# Edits to a minibinder against an *Oceanobacillus sojae* NTPase

The target is an NTPase from *Oceanobacillus sojae*, or possibly one domain of it.

Target sequence: MRNIFLITGEPRVGKSTLVKNLISRFNQEYFYGLITEEVTENSQRIGFTTVLLSRYAKQIASKHWAENKMGNYGVDIAAIDQMAQDLLHMESVFGKHILIIDEIGPMQVLSDEYRKILEALLKSSSALIIGTIYKGTDNKIIDAVKDKYSDCIHLLTCDNREQIEVFLTAEIEKYLKLNIA

Starting binder sequence: MLLKIIDEMKKDKKPKSKNENVIPDEHIDKFAKLVIKKLAKTEKEKKALEEFFEEAKKEGYKSWMQLNYDLGYFIKKELGPKLFEAFKEFLRS

Backbone model:
């Protein structure tokens, strides 16, 4: 009945890599949503870019920005607002495609628009949702999401990556079979 | 419907577009006829949709999701929320 899979894990355990590997096994046109990537200079992380799949990418955080600080990064909340609105548009048009939400994280939830749209998608979307979610316990908004969707959470570790990839691949295959008649 | 269209287009190995990486004009024309037949209730709506699809062929879309994302915004903004709801129902049927 529930088609929600939220992957959590320690920083840099490879949550986004797992998501990208899953997408690469299928026709990319079955997937829509958000993927967040690090921006690096000289092997140092200086910010984050979010990709709205098949449409555009926008940097959402930078060490060089002063506003809306989260740790050492300034966050462009307006960019997150716009990307959340476009994500909702995608879901309203595509519906039963596979919806990627990478990441439900501390920077993203600074946006009230993102929080409202995330809640609506998790509650009411008919899509197969595959997302990543911040593991830490220091954010009350994300903690509430983890509590409400606790049965949907899957911990990624160095030891179980292959099992989780196999499991999620099978769930995607099942979903596509049911929706490509 | 969209997932089904994507899968069927993957089986068609004879694209008739100007670029093998874009949706062939013939496939856009077939989809346009279905959309217009199902959704357009007035000549103004029909003409607007025809113009969108003619411009889409000129622009060259590499994916049905890109085309329908833009078509959705076009319908919502230019033709109104009632037709946008019908469009969503059409794609999900």
């Amino acid at each position: 009945m529930r088609n929600i899979f939220l992957i959590t894990g320690e920083p840099r355990v490879g949550k986004s890599t797992l998501v990208k590997n899953l997408i690469s096994r299928f026709n990319q046109e079955y997937f829509y949503g958000l993927i967040t990537e690090e921006v690096t200079e000289n092997s140092q992380r200086i910010g984050f870019t979010t990709v709205l799949l098949s449409r555009y990418a926008k940097q959402i955080a930078s060490k060089h920005w002063a506003e809306n600080k989260m740790g050492n990064y300034g966050v462009d909340i307006a960019a997150i607002d716009q990307m959340a609105q476009d994500l909702l548009h995608m879901e309203s048009v595509f519906g039963k495609h596979i919806l990627i939400i990478d990441e439900i994280g501390p920077m993203q939830v600074l946006s009230d628009e993102y929080r409202k749209i995330l809640e609506a998608l998790l509650k009411s979307s008919s899509a197969l949702i595959i997302g990543t979610i911040y593991k830490g316990t220091d954010n009350k908004i994300i903690d509430a999401v983890k509590d409400k969707y606790s049965d949907c959470i899957h911990l990624l570790t160095c030891d179980n990556r292959e099992q989780i990839e196999v499991f999620l691949t099978a769930e995607i295959e099942k979903y596509l079979k049911l929706n490509i008649a | 419907m969209l997932l089904k269209i994507i899968d069927e287009m993957k089986k068609d190995k004879k694209p008739k577009s100007k670029n093998e990486n874009v949706i062939p004009d013939e496939h856009i024309d077939k989809f346009a006829k279905l959309v217009i037949k199902k959704l357009a209730k007035t000549e103004k709506e029909k003409k607007a949709l025809e113009e969108f699809f003619e411009e889409a062929k000129k622009e060259g879309y590499k994916s049905w999701m890109q085309l329908n994302y833009d078509l959705g915004y076009f319908i919502k903004k230019e033709l109104g929320p009632k037709l946008f709801e019908a469009f969503k129902e059409f794609l999900r049927s």

All structures and changes in binding described here come from computation, not experiment.

## Trial 1: Asp7→Gln and Gly72→Leu

In binder helix 1, Asp7 hydrogen-bonds to target Tyr30 and contacts Ile180; in helix 4, Gly72 grazes target His89 and Val93. With both edits, the binder is predicted to greatly underperform the parent sequence (the best design so far). No reliable bound structure emerges. Leucine may crowd the interface, although neither edit is isolated.

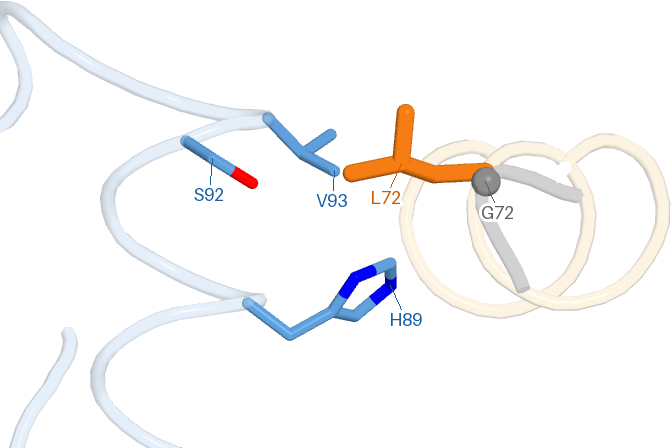
Gly72→Leu overlaid on the parent's pose, with the old residue gray, the new one orange, and target His89, Ser92 and Val93 blue. Each close-up shows one of several predicted models, with close polar atoms joined by dashes; a bond that most other predictions lack is treated as absent in the text.

## Trial 2: Tyr69→Gln and Gly72→Asn

Binder Tyr69, a turn from Gly72, rests against target Arg55, Asp86, His89 and Met90 and hydrogen-bonds to Asp86. Once both edits are introduced, the predicted interaction weakens sharply. The variant cannot be placed with confidence, plausibly because it lacks the ring, though Asn72 may contribute.

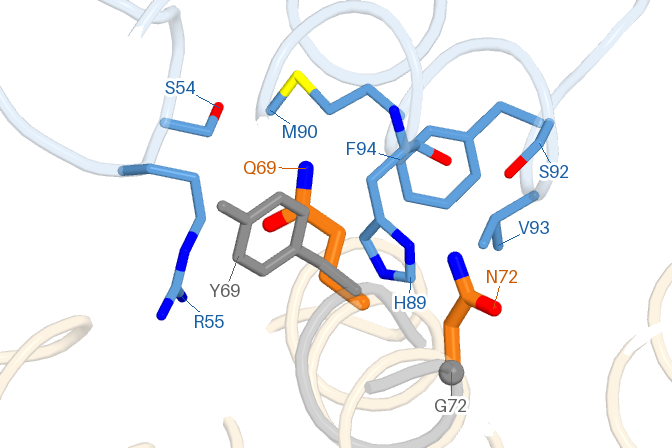
Tyr69→Gln and Gly72→Asn overlaid on the parent's pose near target Arg55, His89, Met90 and Val93.

## Trial 3: Met65→Lys and Leu91→Phe

Binder Met65 (helix 4) nestles among target Glu29, Phe31, Tyr32, Phe94 and His97, while binder Leu91 (helix 5) contacts target Val93. The expected effect on affinity is detrimental. The bound geometry is uncertain; burying a charge among aromatic residues or enlarging position 91 could be responsible.

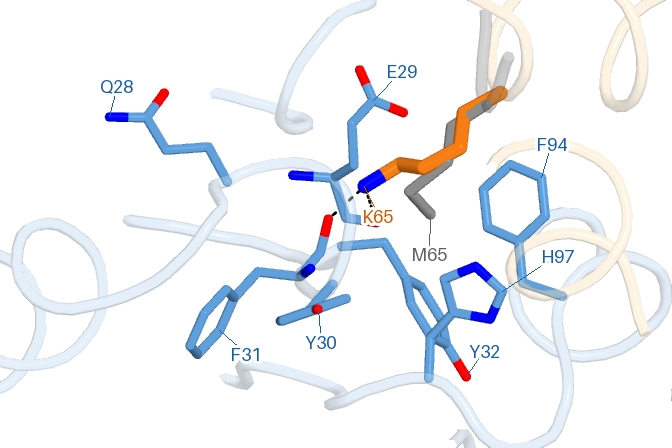
Met65→Lys among target Glu29, Phe31, Tyr32, Phe94 and His97.

## Trial 4: Gln66→Glu and Tyr69→Phe

In binder helix 4, Gln66 hydrogen-bonds to the target's Ser54 backbone, and Tyr69 to target Asp86. The variant is set against the parent sequence, and its predicted binding is superior. Phe69 keeps the ring's packing without the Asp86 bond, and Glu66 contacts target Ser54 and Arg55. An acid beside arginine may help, as may shedding the hydroxyl. Both edits are carried forward.

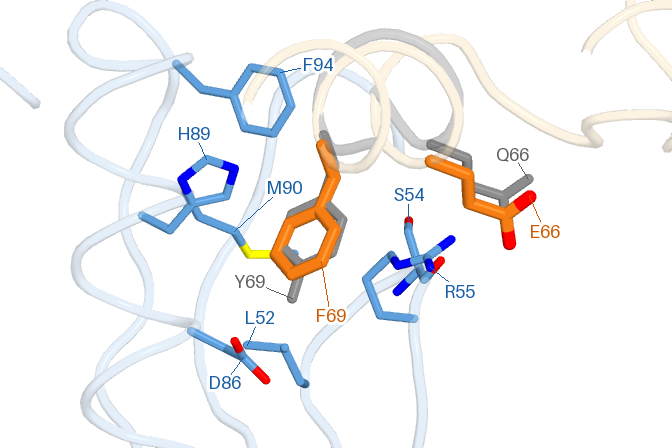
Gln66→Glu and Tyr69→Phe with target Ser54, Arg55, Asp86, His89 and Met90.

## Trial 5: Arg92→Asn

Binder Arg92 (helix 5) hydrogen-bonds to the backbone of target Glu91 and Ser92 and forms a salt bridge with Glu91. The computed effect on binding, judged against the parent sequence, is neutral. Asn92 only skims target residues 92–96, and the contacts do not explain why the lost bonds cost so little. Arginine stays.

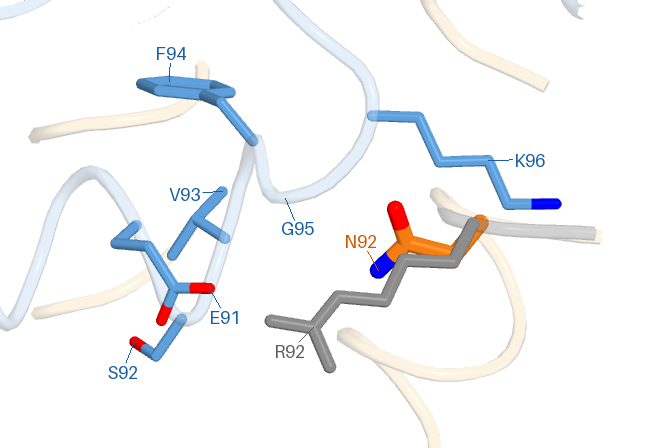
Arg92→Asn beside target Glu91 through Lys96.

## Trial 6: Asp7→Ile and Glu66→His

Binder Asp7 hydrogen-bonds to target Tyr30, and binder Glu66 lies against target Ser54 and Arg55. Versus the parent sequence, modelled binding is weaker. Ile7 touches Tyr30 without bonding to it, while His66 gains a hydrogen bond to Arg55. Losing the Tyr30 bond or the negative charge near Arg55 may outweigh that gain.

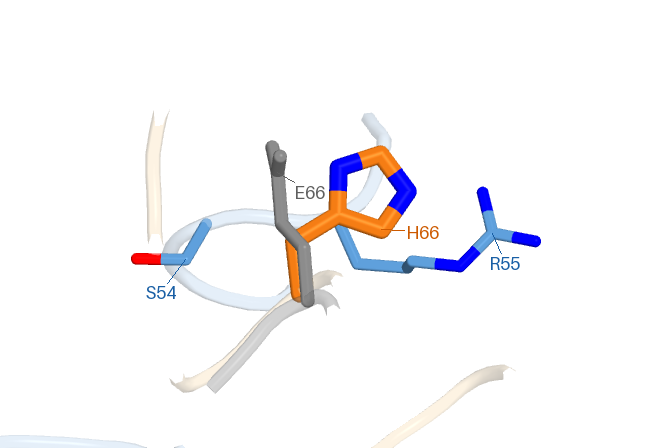
Glu66→His with target Ser54 and Arg55.

## Trial 7: Phe69→Asn

Binder Phe69 sits against target Arg55, Asp86, His89 and Met90. Assessed with asparagine there, the binder is predicted to fall far short of the parent sequence. No dependable complex is obtained. This single edit suggests that a small polar side chain cannot replace the ring's broad packing surface.

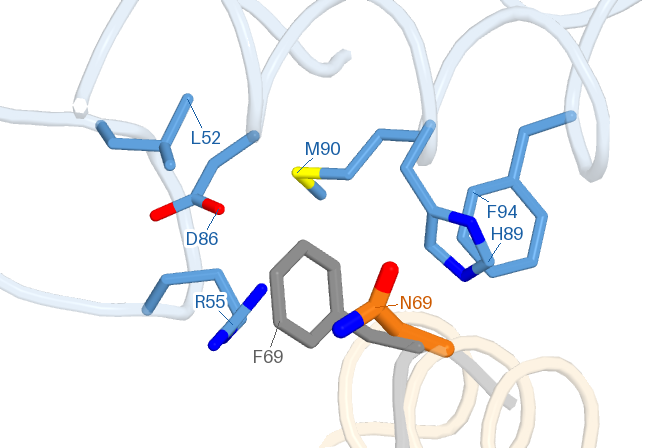
Phe69→Asn with target Leu52, Arg55, Asp86, His89 and Met90.

## Trial 8: Lys88→Ala

Binder Lys88 (helix 5) leans on target Ser92. Once alanine is introduced, the predicted interaction strengthens. Ala88 scarcely reaches Ser92, but binder Phe84 now contacts it, and binder Phe69 reaches target Leu52. The shorter side chain may let these rings settle closer, offsetting losses that include binder Arg92's bonds to target Glu91. The edit is kept.

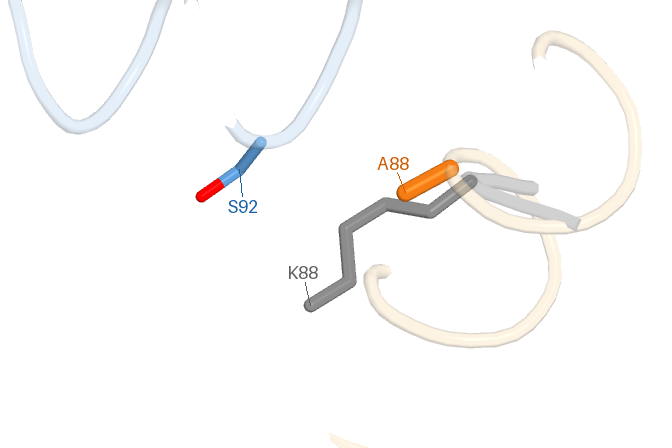
Lys88→Ala beside target Ser92.

## Trial 9: Lys76→Tyr and Ala88→Leu

Binder Lys76 (helix 4) and Ala88 make only marginal contact with target His89 and Ser92, respectively. The expected effect on affinity is strongly detrimental. Tyr76 finds no consistent partner; Leu88 presses on target Ser92 and Val93, and binder Phe84 loses both. Leucine may displace that ring, although a contribution from Tyr76 cannot be excluded.

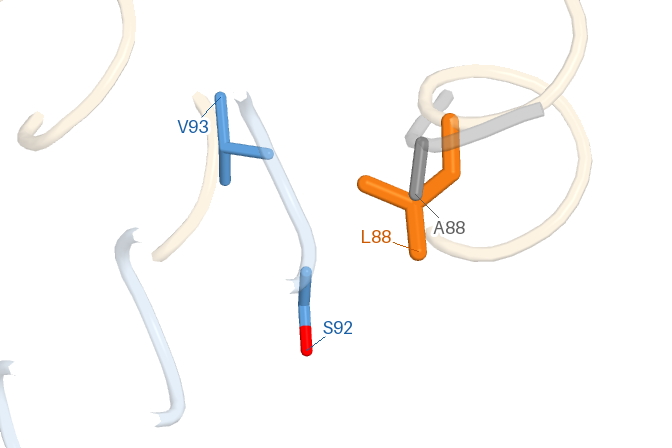
Ala88→Leu with target Ser92 and Val93.

## Trial 10: Arg92→Asn

With Ala88 present, binder Arg92 hydrogen-bonds to the target's Ser92 backbone and, through its own backbone, to target Lys96. Set against the parent sequence, the variant shows superior predicted binding. Asn92 hydrogen-bonds to the backbone of target Ser92, Gly95 and Lys96. The same edit is neutral alongside Lys88, so Ala88 may position helix 5 to suit the short amide. Asn92 is carried forward.

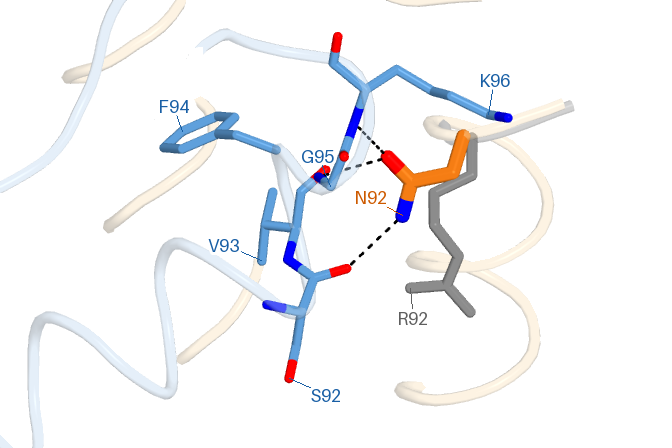
Arg92→Asn with target Ser92, Gly95 and Lys96.

## Trial 11: Lys10→Arg and Leu91→Ala

Binder Lys10 (helix 1) and Leu91 now only brush target Asn27 and Val93, respectively. The computed effect on binding, judged against the parent sequence, is an improvement. Arg10 rests on Asn27 and Ala91 on Val93. Arginine's longer reach or a closer approach of helix 5 could account for this. Both edits are kept.

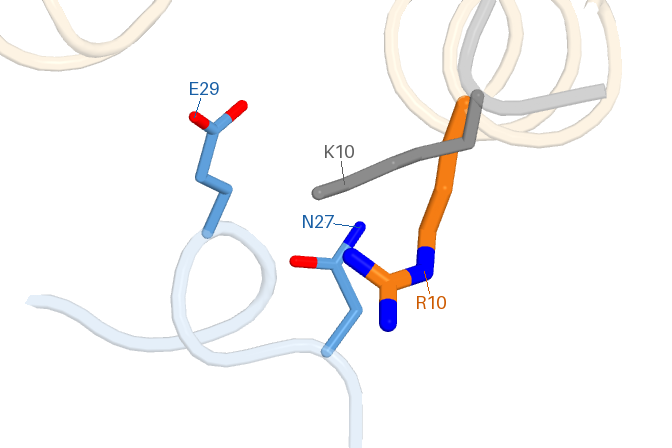
Lys10→Arg near target Asn27 and Glu29.

## Trial 12: Asp7→Glu

Binder Asp7 hydrogen-bonds to target Tyr30 and touches Ile180. Versus the parent sequence, predicted binding is equivalent. Glu7 preserves both contacts, suggesting that the site accepts a carboxylate on either length of side chain. Aspartate stays.

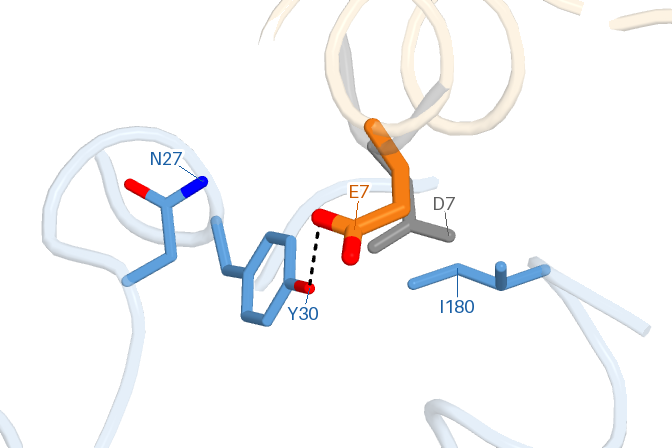
Asp7→Glu with target Asn27, Tyr30 and Ile180.

## Trial 13: Leu3→Asn

Binder Leu3 (helix 1) fits against target Tyr30, His97 and Ile180. With asparagine in its place, the binder is predicted to underperform the parent sequence by a wide margin. Asn3 hydrogen-bonds to His97 but loses Tyr30, and neighbouring helix 1 contacts rearrange. The new polar bond apparently cannot replace hydrophobic packing.

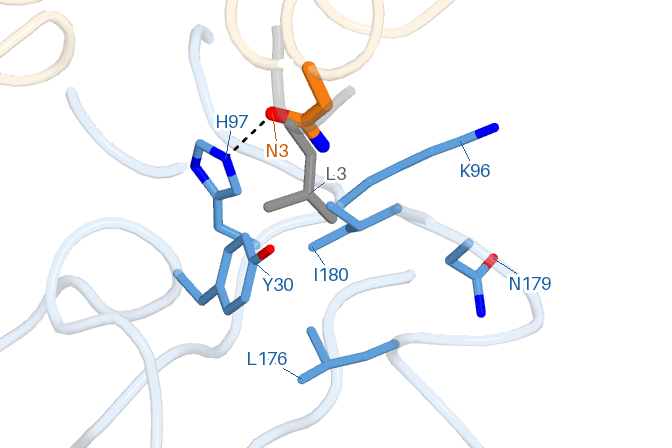
Leu3→Asn with target Tyr30, His97 and Ile180.

## Trial 14: Ser63→Pro and Gly72→Ser

Ser63, in a binder loop, contacts target Glu29, while binder Gly72 grazes target His89. Once both edits are introduced, the modelled interaction weakens. Pro63 retains Glu29; Ser72 hydrogen-bonds to His89 and touches target Val93, but binder Phe69 loses its backbone bond to His89. Serine may compete for that histidine, or proline may strain the loop.

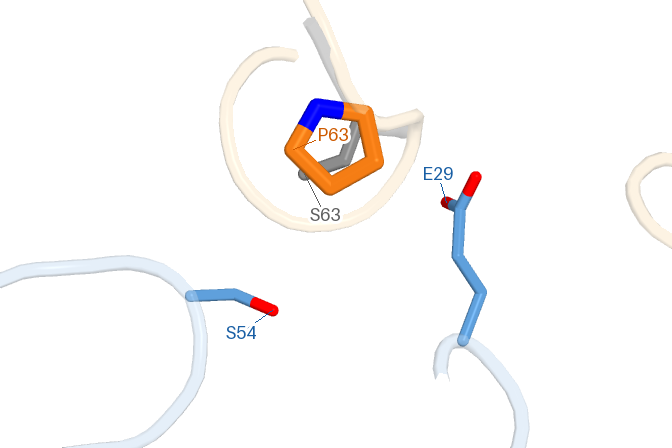
Ser63→Pro near target Glu29 and Ser54.

## Trial 15: Leu2→Ser and Asp7→Glu

Binder Leu2 (helix 1) lies on target Phe94, and binder Asp7 bonds to target Tyr30. The expected effect on affinity is severely detrimental. Glu7 keeps its bond, whereas Ser2 loses Phe94 and hardly reaches target His97. Because Asp7→Glu alone is neutral, losing leucine's hydrophobic contact is the likely cause.

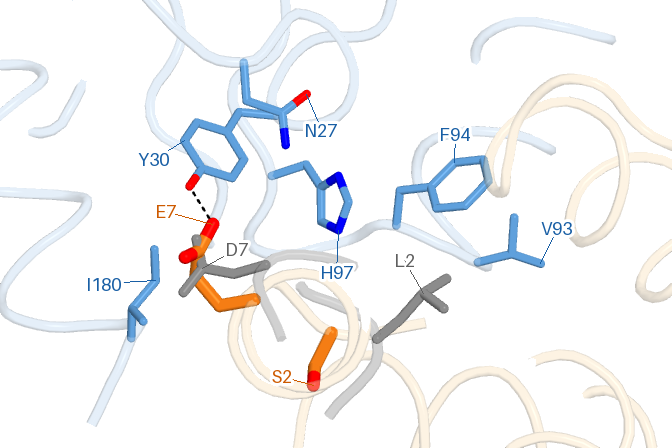
Leu2→Ser and Asp7→Glu with target Tyr30, Phe94, His97 and Ile180.

## Trial 16: Phe69→Glu

Binder Phe69 contacts target Leu52, Arg55, Asp86, His89 and Met90. Set against the parent sequence, the variant shows far inferior predicted binding. It has no trustworthy bound structure. Despite the nearby Arg55, glutamate probably fails to replace the ring's packing and may be repelled by Asp86.

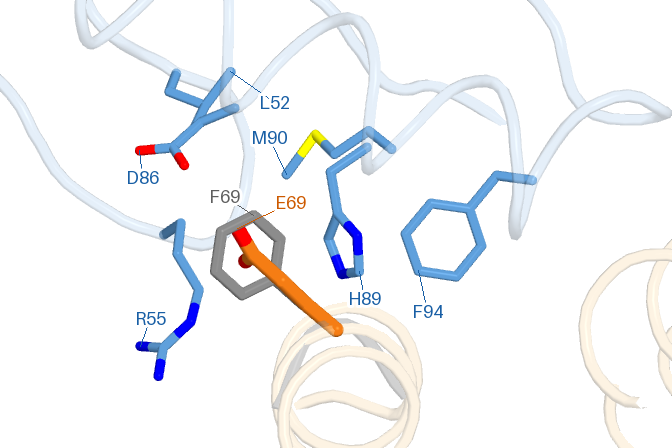
Phe69→Glu overlaid on the parent's pose among target Leu52, Arg55, Asp86, His89 and Met90.

## The final design and what the target favors

The best design is that of trial 11, carrying Lys10→Arg, Gln66→Glu, Tyr69→Phe, Lys88→Ala, Leu91→Ala and Arg92→Asn. It is predicted to bind far better than the starting design, with a confidently modelled interface.

Final binder sequence: MLLKIIDEMRKDKKPKSKNENVIPDEHIDKFAKLVIKKLAKTEKEKKALEEFFEEAKKEGYKSWMELNFDLGYFIKKELGPKLFEAFAEFANS

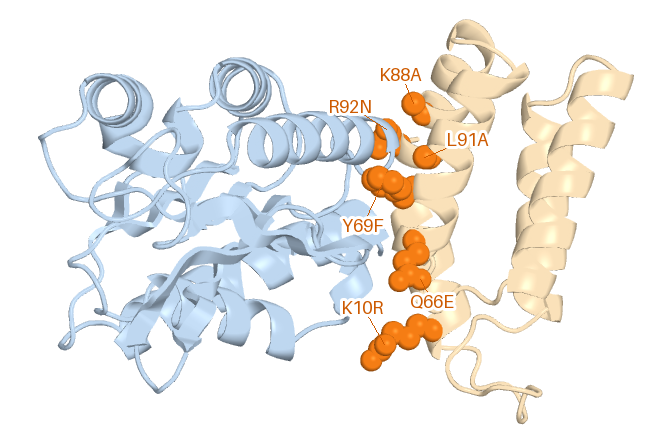
The final complex, with the target pale blue, the binder pale orange and the side chains that differ from the start as orange spheres.

The predictions favor an interface carried by nonpolar binder side chains: an aromatic ring at 69 against target Leu52, Arg55, His89 and Met90, and leucines at 2 and 3 against target Phe94 and Tyr30, respectively. On less direct evidence, they favor keeping methionine at 65.

Around this core, they favor an acid at binder position 7 for target Tyr30, and alanine at 88 together with asparagine at 92, which bonds to the target backbone. Binder Glu66 near target Arg55, Arg10 near target Asn27 and Ala91 on target Val93 all belong to favorable pairs of edits, so their individual value is unresolved.

The predictions most clearly disfavor nonaromatic polar residues at binder positions 2, 3 and 69. Bulk at 88 and any replacement of Gly72 also appear best avoided, although those edits occur only in combination with others.